The target is a PqqD family peptide modification chaperone from Paenibacillus macerans: MSNICKKIKSPCHKVQDDLYLVLSPVGNMVALNESLYFIWDNCNGRKSSHDMAVKLYDLCTNKHEININQMESDIDDAIVSLLEDQLIVRV

The starting antibody Fv, numbered sequentially along each chain (H: heavy, L: light, target residues unprefixed): VH: QVHLQQSGAELLRPGTSVKMSCKASGYVEVFDKIGWTKQRPGHGLEWIGDIRLGDGKTNYNEKFKGKATLTADKSSSTAYMQFSSLTSEDSAIYYCARWPIGGGSRYSFDYWGQGTSVTVSS VL: DIILTQDELSNPVTSGESVSISCRSSKSLLHKLGTSLLNWFLQRPGQSPQLLIYLASKRASGVSDRFSGSGSGTDFTLEISRVKAEDVGVYYCQQIFEFPLTFGGGTKLEIK

Predicted complex (target, then binder):
């Protein structure tokens, strides 16, 4: 249930709006959009998917259409992607 | 999940203006961007520009400066593109998209709207 | 502006075969961090474009492993193995190295 993760400090360059290139510890270049970058940057070993969903909710422009349980699920999917890219580790 | 819904087809006279819309029907963060692309038969795809929904910041292809105006209504999560001084060369399908890259979840996106067909008749 | 050139396929492709689609850039797309800033899209008949490949070689989520991208700098290739009817459409490369963002002219894939 809990997806508590910590980002691995990695070189990151913003190439343009909505495009970040991050060099993973194994030497793979990973592209992150603004949302994935936000999630990666907020993986501090203490925040859950729910905690991140609360933060993202405050940043959304169409809050009346939001189911926070769905947002948590989407963040869990993003965490799986970041784990597969070796940019974060489970705590 | 985000879905981009574009406004309906337009049939317009030369010299007039058109304003088309692209509405996101899911949650959208203030830093999300909507890009616009033109597609004419025989001319492929052309990037027009993009706009950040949260603050209205724009980037334009120089080719379309003065022709296209990108705006956004943050409260309705809707981006708009207005074309002025229409000519037959503006007849095209116009796409909006949450671009430029990604794969995976909705947070790795290239979600495109269904397109708005614009026909400028003589 | 960066010009992307895509060759036409000379003949319709037989279902189940492999095909290669080329994209050549007028300027190197290689970022200083060692990756090339080139994307591939498929536009099926009557549909919006769909991202297939980003950073020259990485598959977008949900894209079949029959699609693979290769190349660096100025020369890029999209490989499609075991071509299926659903692969019919126009394939576009796109550079995101510098503004304005530009697309190739497209390569039409047809199955006989």

None of these binders has been made or tested, and every structure and binding effect is a prediction.

What does L:T35D do to a CDR-L1 threonine that grazes the target's L21 and M29? The mutant comes out far behind in the prediction, and the starting design stays. No reliable pose emerges, but a carboxylate is probably costly beside two hydrophobic side chains that cannot replace its water.

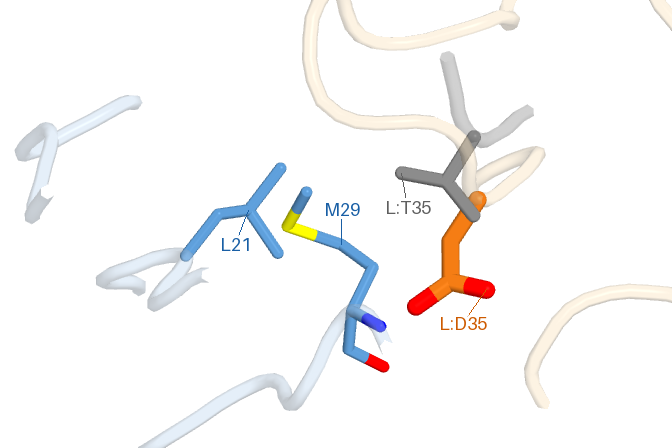
L:T35D beside the target's L21 and M29, with the old side chain gray, the new one orange and the target's residues blue. Here and below, any dashes link polar atoms that lie close in one sampled model; the text follows the consensus of the predictions, so the two can differ.

How does H:F31Y/H:F109Y fare, when H:F31 in CDR-H1 rests on E34, S35, F38 and L56, and H:F109 in CDR-H3 on N33? It is a much poorer predicted binder, with no dependable placement on the target. Each ring gains only a hydroxyl, which may lack room or a partner, but either change could be responsible.

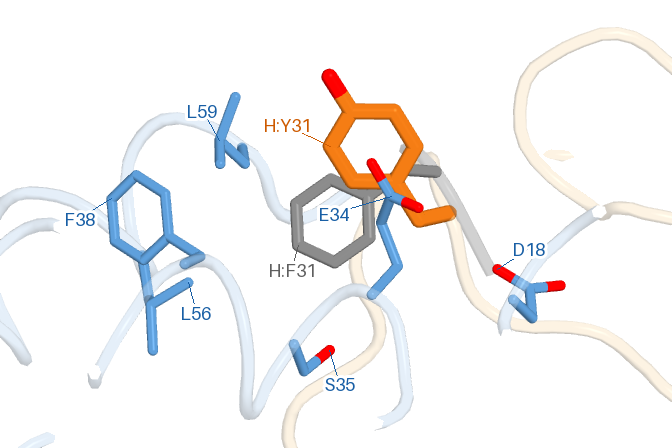
H:F31Y with the target's E34, S35, F38 and L56.

What follows from L:L55T, at a CDR-L2 leucine lying against L21? The predicted loss is large, and the complex can no longer be modelled with confidence. Threonine is shorter and more polar, so it probably fails to cover this hydrophobic strand residue.

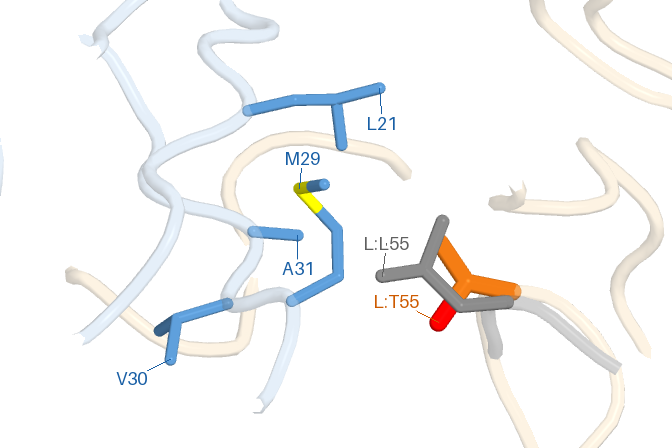
L:L55T laid onto the earlier design's pose, near the target's L21, M29, V30 and A31.

What about H:Y27W/H:F31I/H:F109G, which replaces the CDR-H1 tyrosine on M71 along with the phenylalanines on the E34 region and N33? This mutant comes out ahead in the prediction and becomes the best design so far. H:W27 spreads over S35, I39, L56, M71 and D74, and hydrogen-bonds to D74. H:I31 keeps E34, S35 and F38 but loses L56, H:G109 has no lasting contact, and the H:S105 backbone gains a hydrogen bond to S81. Wider coverage of the helices may help, though no single change can take the credit.

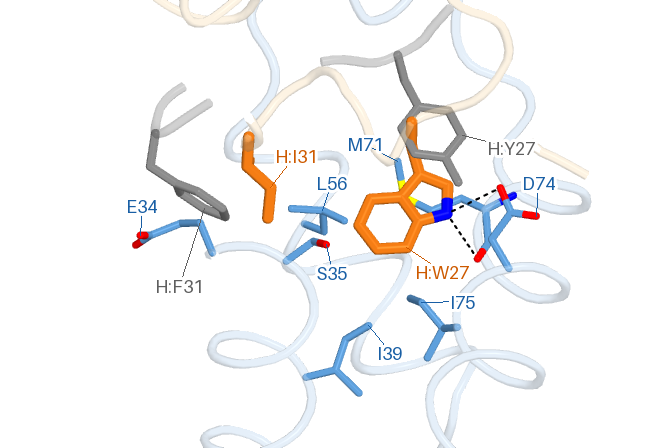
H:Y27W and H:F31I among the target's E34, S35, I39, L56, M71 and D74.

How is L:L33P received, where the CDR-L1 leucine has been touching H13, L21 and M29? It is far inferior by the score and yields no trustworthy pose. Proline shortens the hydrophobic reach and constrains the backbone, and either effect could unseat the loop from the target's strands.

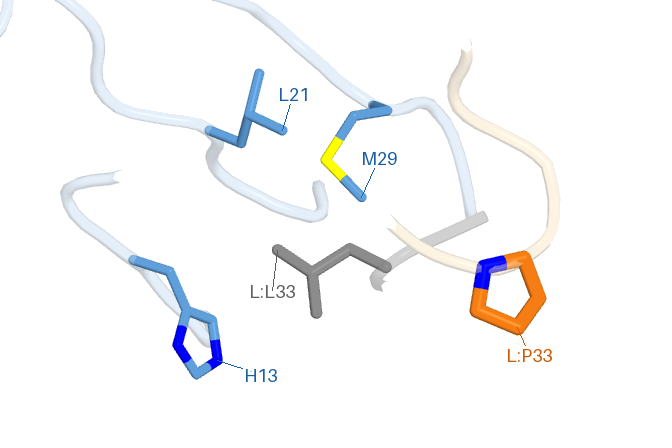
L:L33P laid onto the earlier design's pose, with the target's H13, L21 and M29.

What happens with H:E29Y/L:F97P, given that the CDR-H1 glutamate now has no stable contact and the CDR-L3 phenylalanine only brushes Q16? The result is a predicted gain, and both changes are kept. H:Y29 lies against S35, L56, L59 and C60, while L:P97 just reaches V15. Some contacts lapse, including H:W27 with S35, H:S105 with E84 and L:H31 with V15. A ring filling a largely hydrophobic patch is the likelier cause, although the proline's share is unknown.

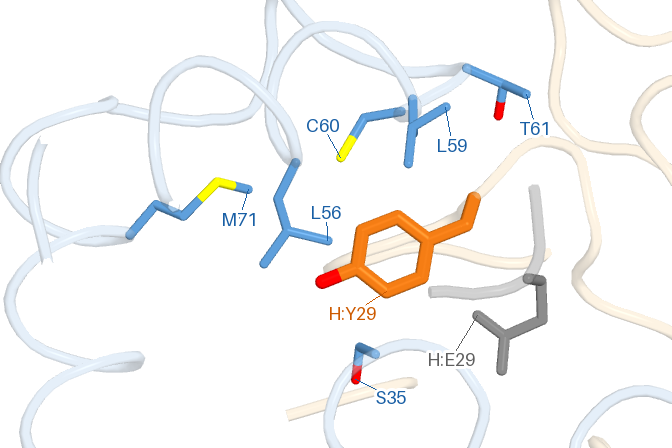
H:E29Y, with the old binder laid onto the new pose, near the target's S35, L56, L59 and C60.

What is the effect of H:R106H, at a CDR-H3 arginine that leans on S81 and forms a salt bridge with E84? The mutant is a poorer predicted binder and is set aside. Histidine hydrogen-bonds to E84, but being shorter and mostly neutral, it probably cannot substitute for the charge pair. H:W27 also loses I66, and the H:V28 backbone loses its bond to N62.

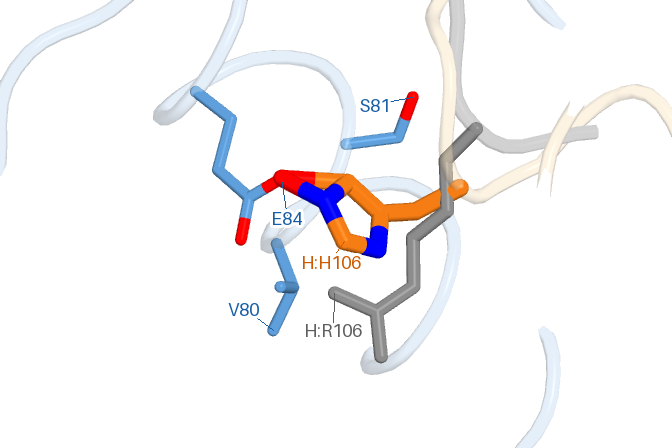
H:R106H with the target's V80, S81 and E84.

How does H:G102W/H:G104L turn out in CDR-H3, where the first glycine skims A31, N33 and L36 and the second bonds backbone to backbone with A31? It comes out behind in the prediction. H:W102 reaches L19 and A31, and H:L104 meets L36, but the backbone bond disappears, as do the H:R106 salt bridge and the contact of H:Y29 with C60. The added bulk may displace a loop that needs to lie close.

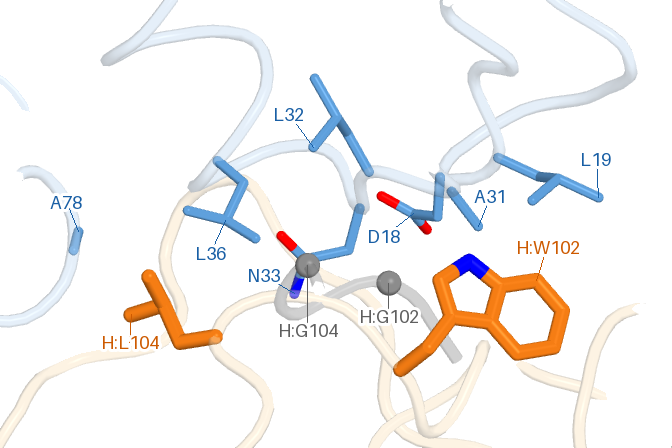
H:G102W and H:G104L near the target's L19, A31, N33 and L36.

What comes of H:I31F, restoring phenylalanine where isoleucine now touches only E34? The mutant is superior by the score and is carried forward. The ring contacts E34, S35 and L59, and H:W27 picks up Q70, though H:V28 loses its backbone bond to N62. Phenylalanine seems to span this site better, so the earlier predicted gain may have come despite the isoleucine.

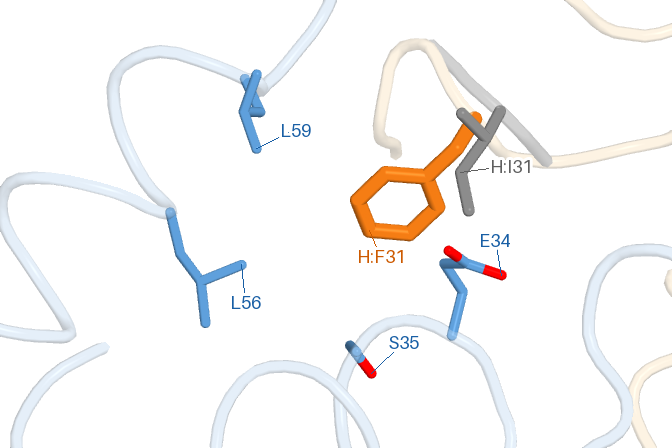
H:I31F with the target's E34, S35, L56 and L59.

Where does H:Y29E/L:L33G lead, with the tyrosine sitting on L56, L59, C60 and M71, and the leucine on M29? It brings a large predicted loss and no credible pose. One change puts a charge at a hydrophobic patch and the other removes a side chain altogether; both plausibly hurt, but their effects cannot be separated.

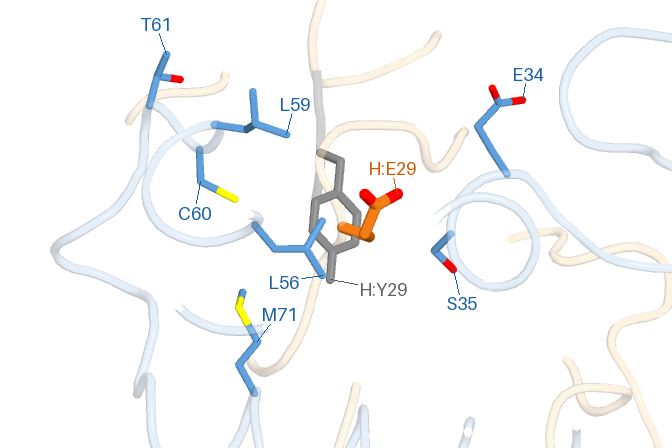
H:Y29E beside the target's L56, L59, C60 and M71.

What does H:R106F make of the arginine's place against S81 and E84? This mutant is inferior by the score. The phenylalanine settles elsewhere, on S35, L36, I39, D74 and A78, and the salt bridge is gone. As with histidine, the lost charge pair is a likely cause, and even broad new packing does not make up the difference.

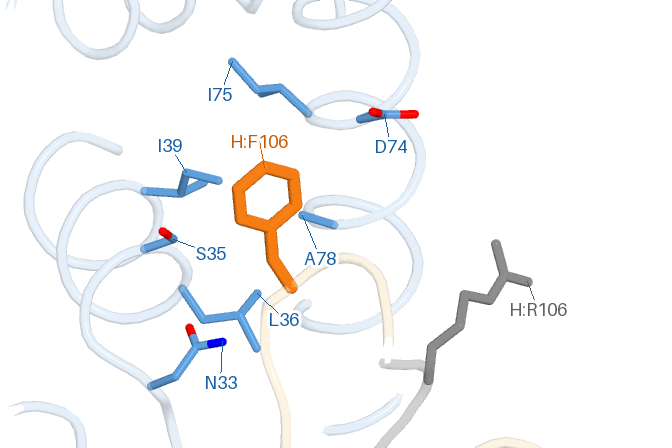
H:R106F, with the old binder laid onto the new pose, near the target's S35, L36, I39, D74 and A78.

And H:S105G/L:L33E/L:L37Y, where the CDR-H3 serine hydrogen-bonds to D85 through both backbone and side chain, and the CDR-L1 leucines touch M29 and V15 respectively? Together they make a far poorer predicted binder whose pose is uncertain. A missing hydroxyl, a charge beside methionine and a bulkier residue at V15 could each contribute.

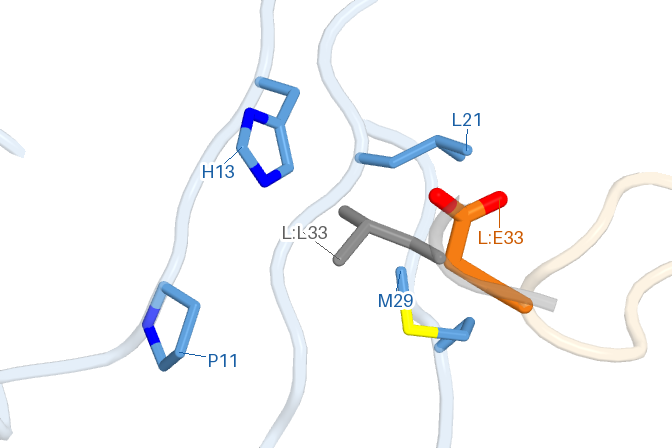
L:L33E with the target's P11, H13, L21 and M29.

How does H:W27Y compare, when the tryptophan covers I66, Q70, M71 and D74 and hydrogen-bonds to D74? It is a better predicted binder and takes over as the best design so far. Tyrosine gives up Q70 but keeps the rest and adds a hydrogen bond to the M71 backbone. Well-placed polar bonding apparently counts for more than ring size here. The starting tyrosine touched only M71, so its new surroundings probably matter too.

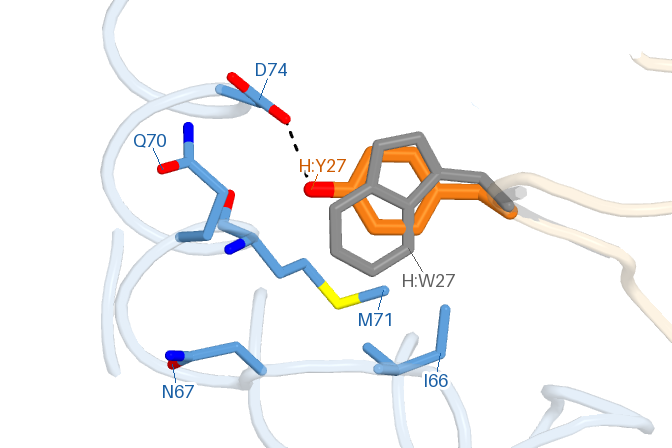
H:W27Y with the target's I66, Q70, M71 and D74.

What results from H:Y29L, at a ring that now spans S35, L56, L59, C60 and M71? The prediction puts it behind. Leucine holds L56, L59 and C60 but misses S35 and M71, suggesting that reach matters as well as hydrophobicity. H:D32 also ceases to sit near the like-charged D18, without that rescuing the mutant.

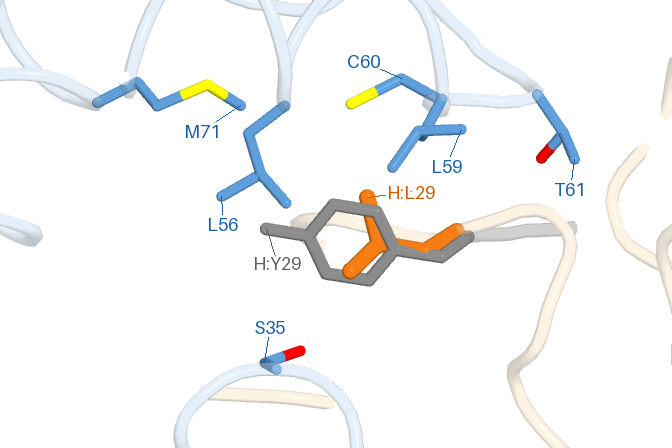
H:Y29L among the target's S35, L56, L59, C60 and M71.

What about H:R52Y/H:S105R/L:T35V, which alters a CDR-H2 salt bridge to D17, the serine bonded to D85 and the threonine resting on M29? The outcome is a predicted loss. H:Y52 makes only a hydrogen bond to D17, H:R105 leaves D85 and brushes N33, and L:V35 lightly touches L21 and M29. The H:K57 salt bridge to D17 and the H:G102 backbone bond to N33 also vanish. These lost polar links probably outweigh any relief from parting H:D32 and D18, though no one change is isolated.

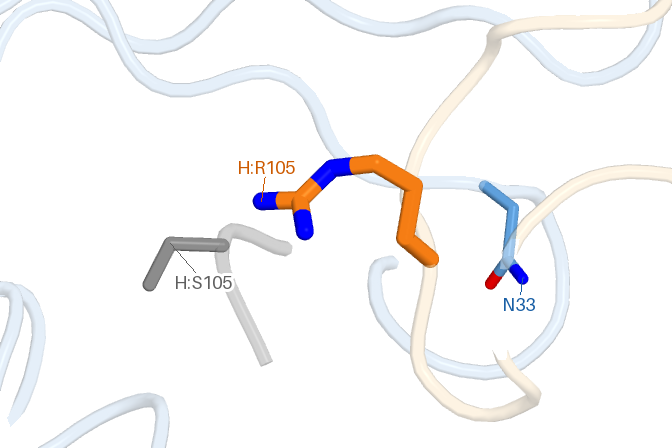
H:S105R, with the old binder laid onto the new pose, near the target's N33.

How does H:F31L/L:I96E perform, with the phenylalanine on E34 and S35, and the CDR-L3 isoleucine against L19 while its backbone bonds to Q16? It is far inferior by the score. H:L31 contacts E34 and F38, and L:E96 keeps the backbone bond but loses L19. Removing the ring may be costly, as may bringing an acid toward L19 and the neighboring D17 and D18.

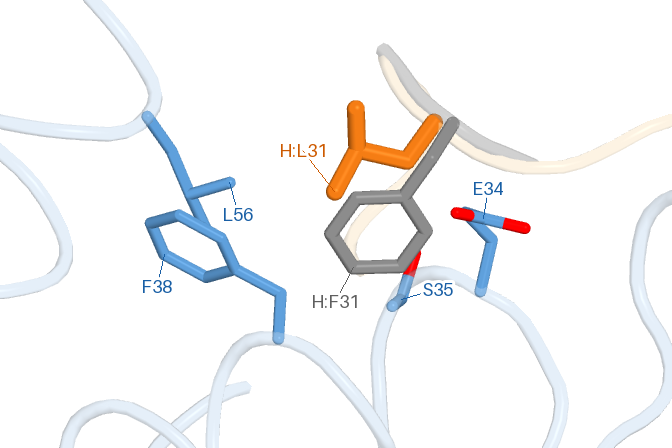
H:F31L, with the old binder laid onto the new pose, near the target's E34, S35, F38 and L56.

What does H:Y107R do at a CDR-H3 tyrosine lying on D77 and S81? It comes out about level in the prediction and is not adopted. The arginine only grazes D77, forming no salt bridge. H:R106 gains packing on E84, while H:K57 loses its salt bridge to D17 and L:H31 its hydrogen bond to H13. The contacts do not explain why these shifts even out.

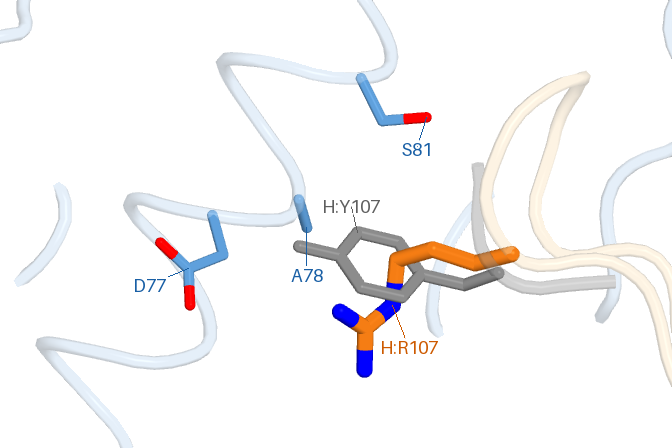
H:Y107R with the target's D77, A78 and S81.

Which design is best overall? It is the one reached with H:W27Y, a far better predicted binder than the start, with a confidently modelled interface. Since H:Y27 and H:F31 have both returned, its net changes are H:E29Y/H:F109G/L:F97P.

Its sequence is: VH: QVHLQQSGAELLRPGTSVKMSCKASGYVYVFDKIGWTKQRPGHGLEWIGDIRLGDGKTNYNEKFKGKATLTADKSSSTAYMQFSSLTSEDSAIYYCARWPIGGGSRYSGDYWGQGTSVTVSS VL: DIILTQDELSNPVTSGESVSISCRSSKSLLHKLGTSLLNWFLQRPGQSPQLLIYLASKRASGVSDRFSGSGSGTDFTLEISRVKAEDVGVYYCQQIPEFPLTFGGGTKLEIK

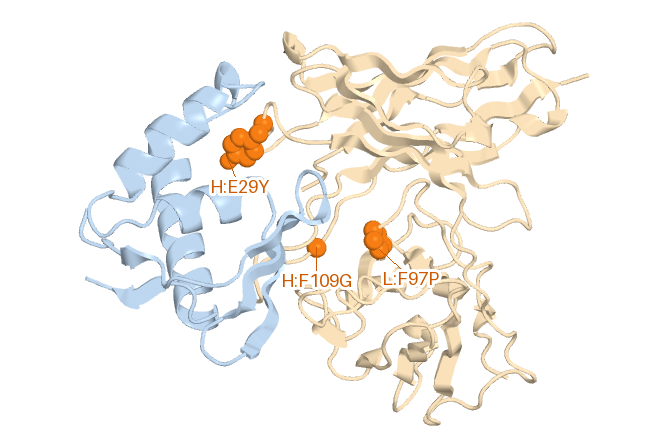
The whole final complex, with the target pale blue, the binder pale orange and the side chains that differ from the start as orange spheres.

What, then, does this target want from a binder? The predictions favor aromatic CDR-H1 side chains against its helices: tyrosine at H:27 to hydrogen-bond with M71 and D74, tyrosine at H:29 to cover L56, L59, C60 and M71, and phenylalanine at H:31 against E34 and S35. They favor arginine at H:106 for E84 and, on less direct evidence, positive side chains at H:52 and H:57 for D17, serine at H:105 for D85, and glycines at H:102 and H:104 to let the backbone bond with N33 and A31. On the strands, they favor leucines at L:33 and L:55 over the L21 and M29 patch, and probably isoleucine at L:96 against L19.

The predictions argue against acids beside these hydrophobic patches, proline at L:33, bulk at the CDR-H3 glycines, and giving up a salt bridge or backbone hydrogen bond for extra packing.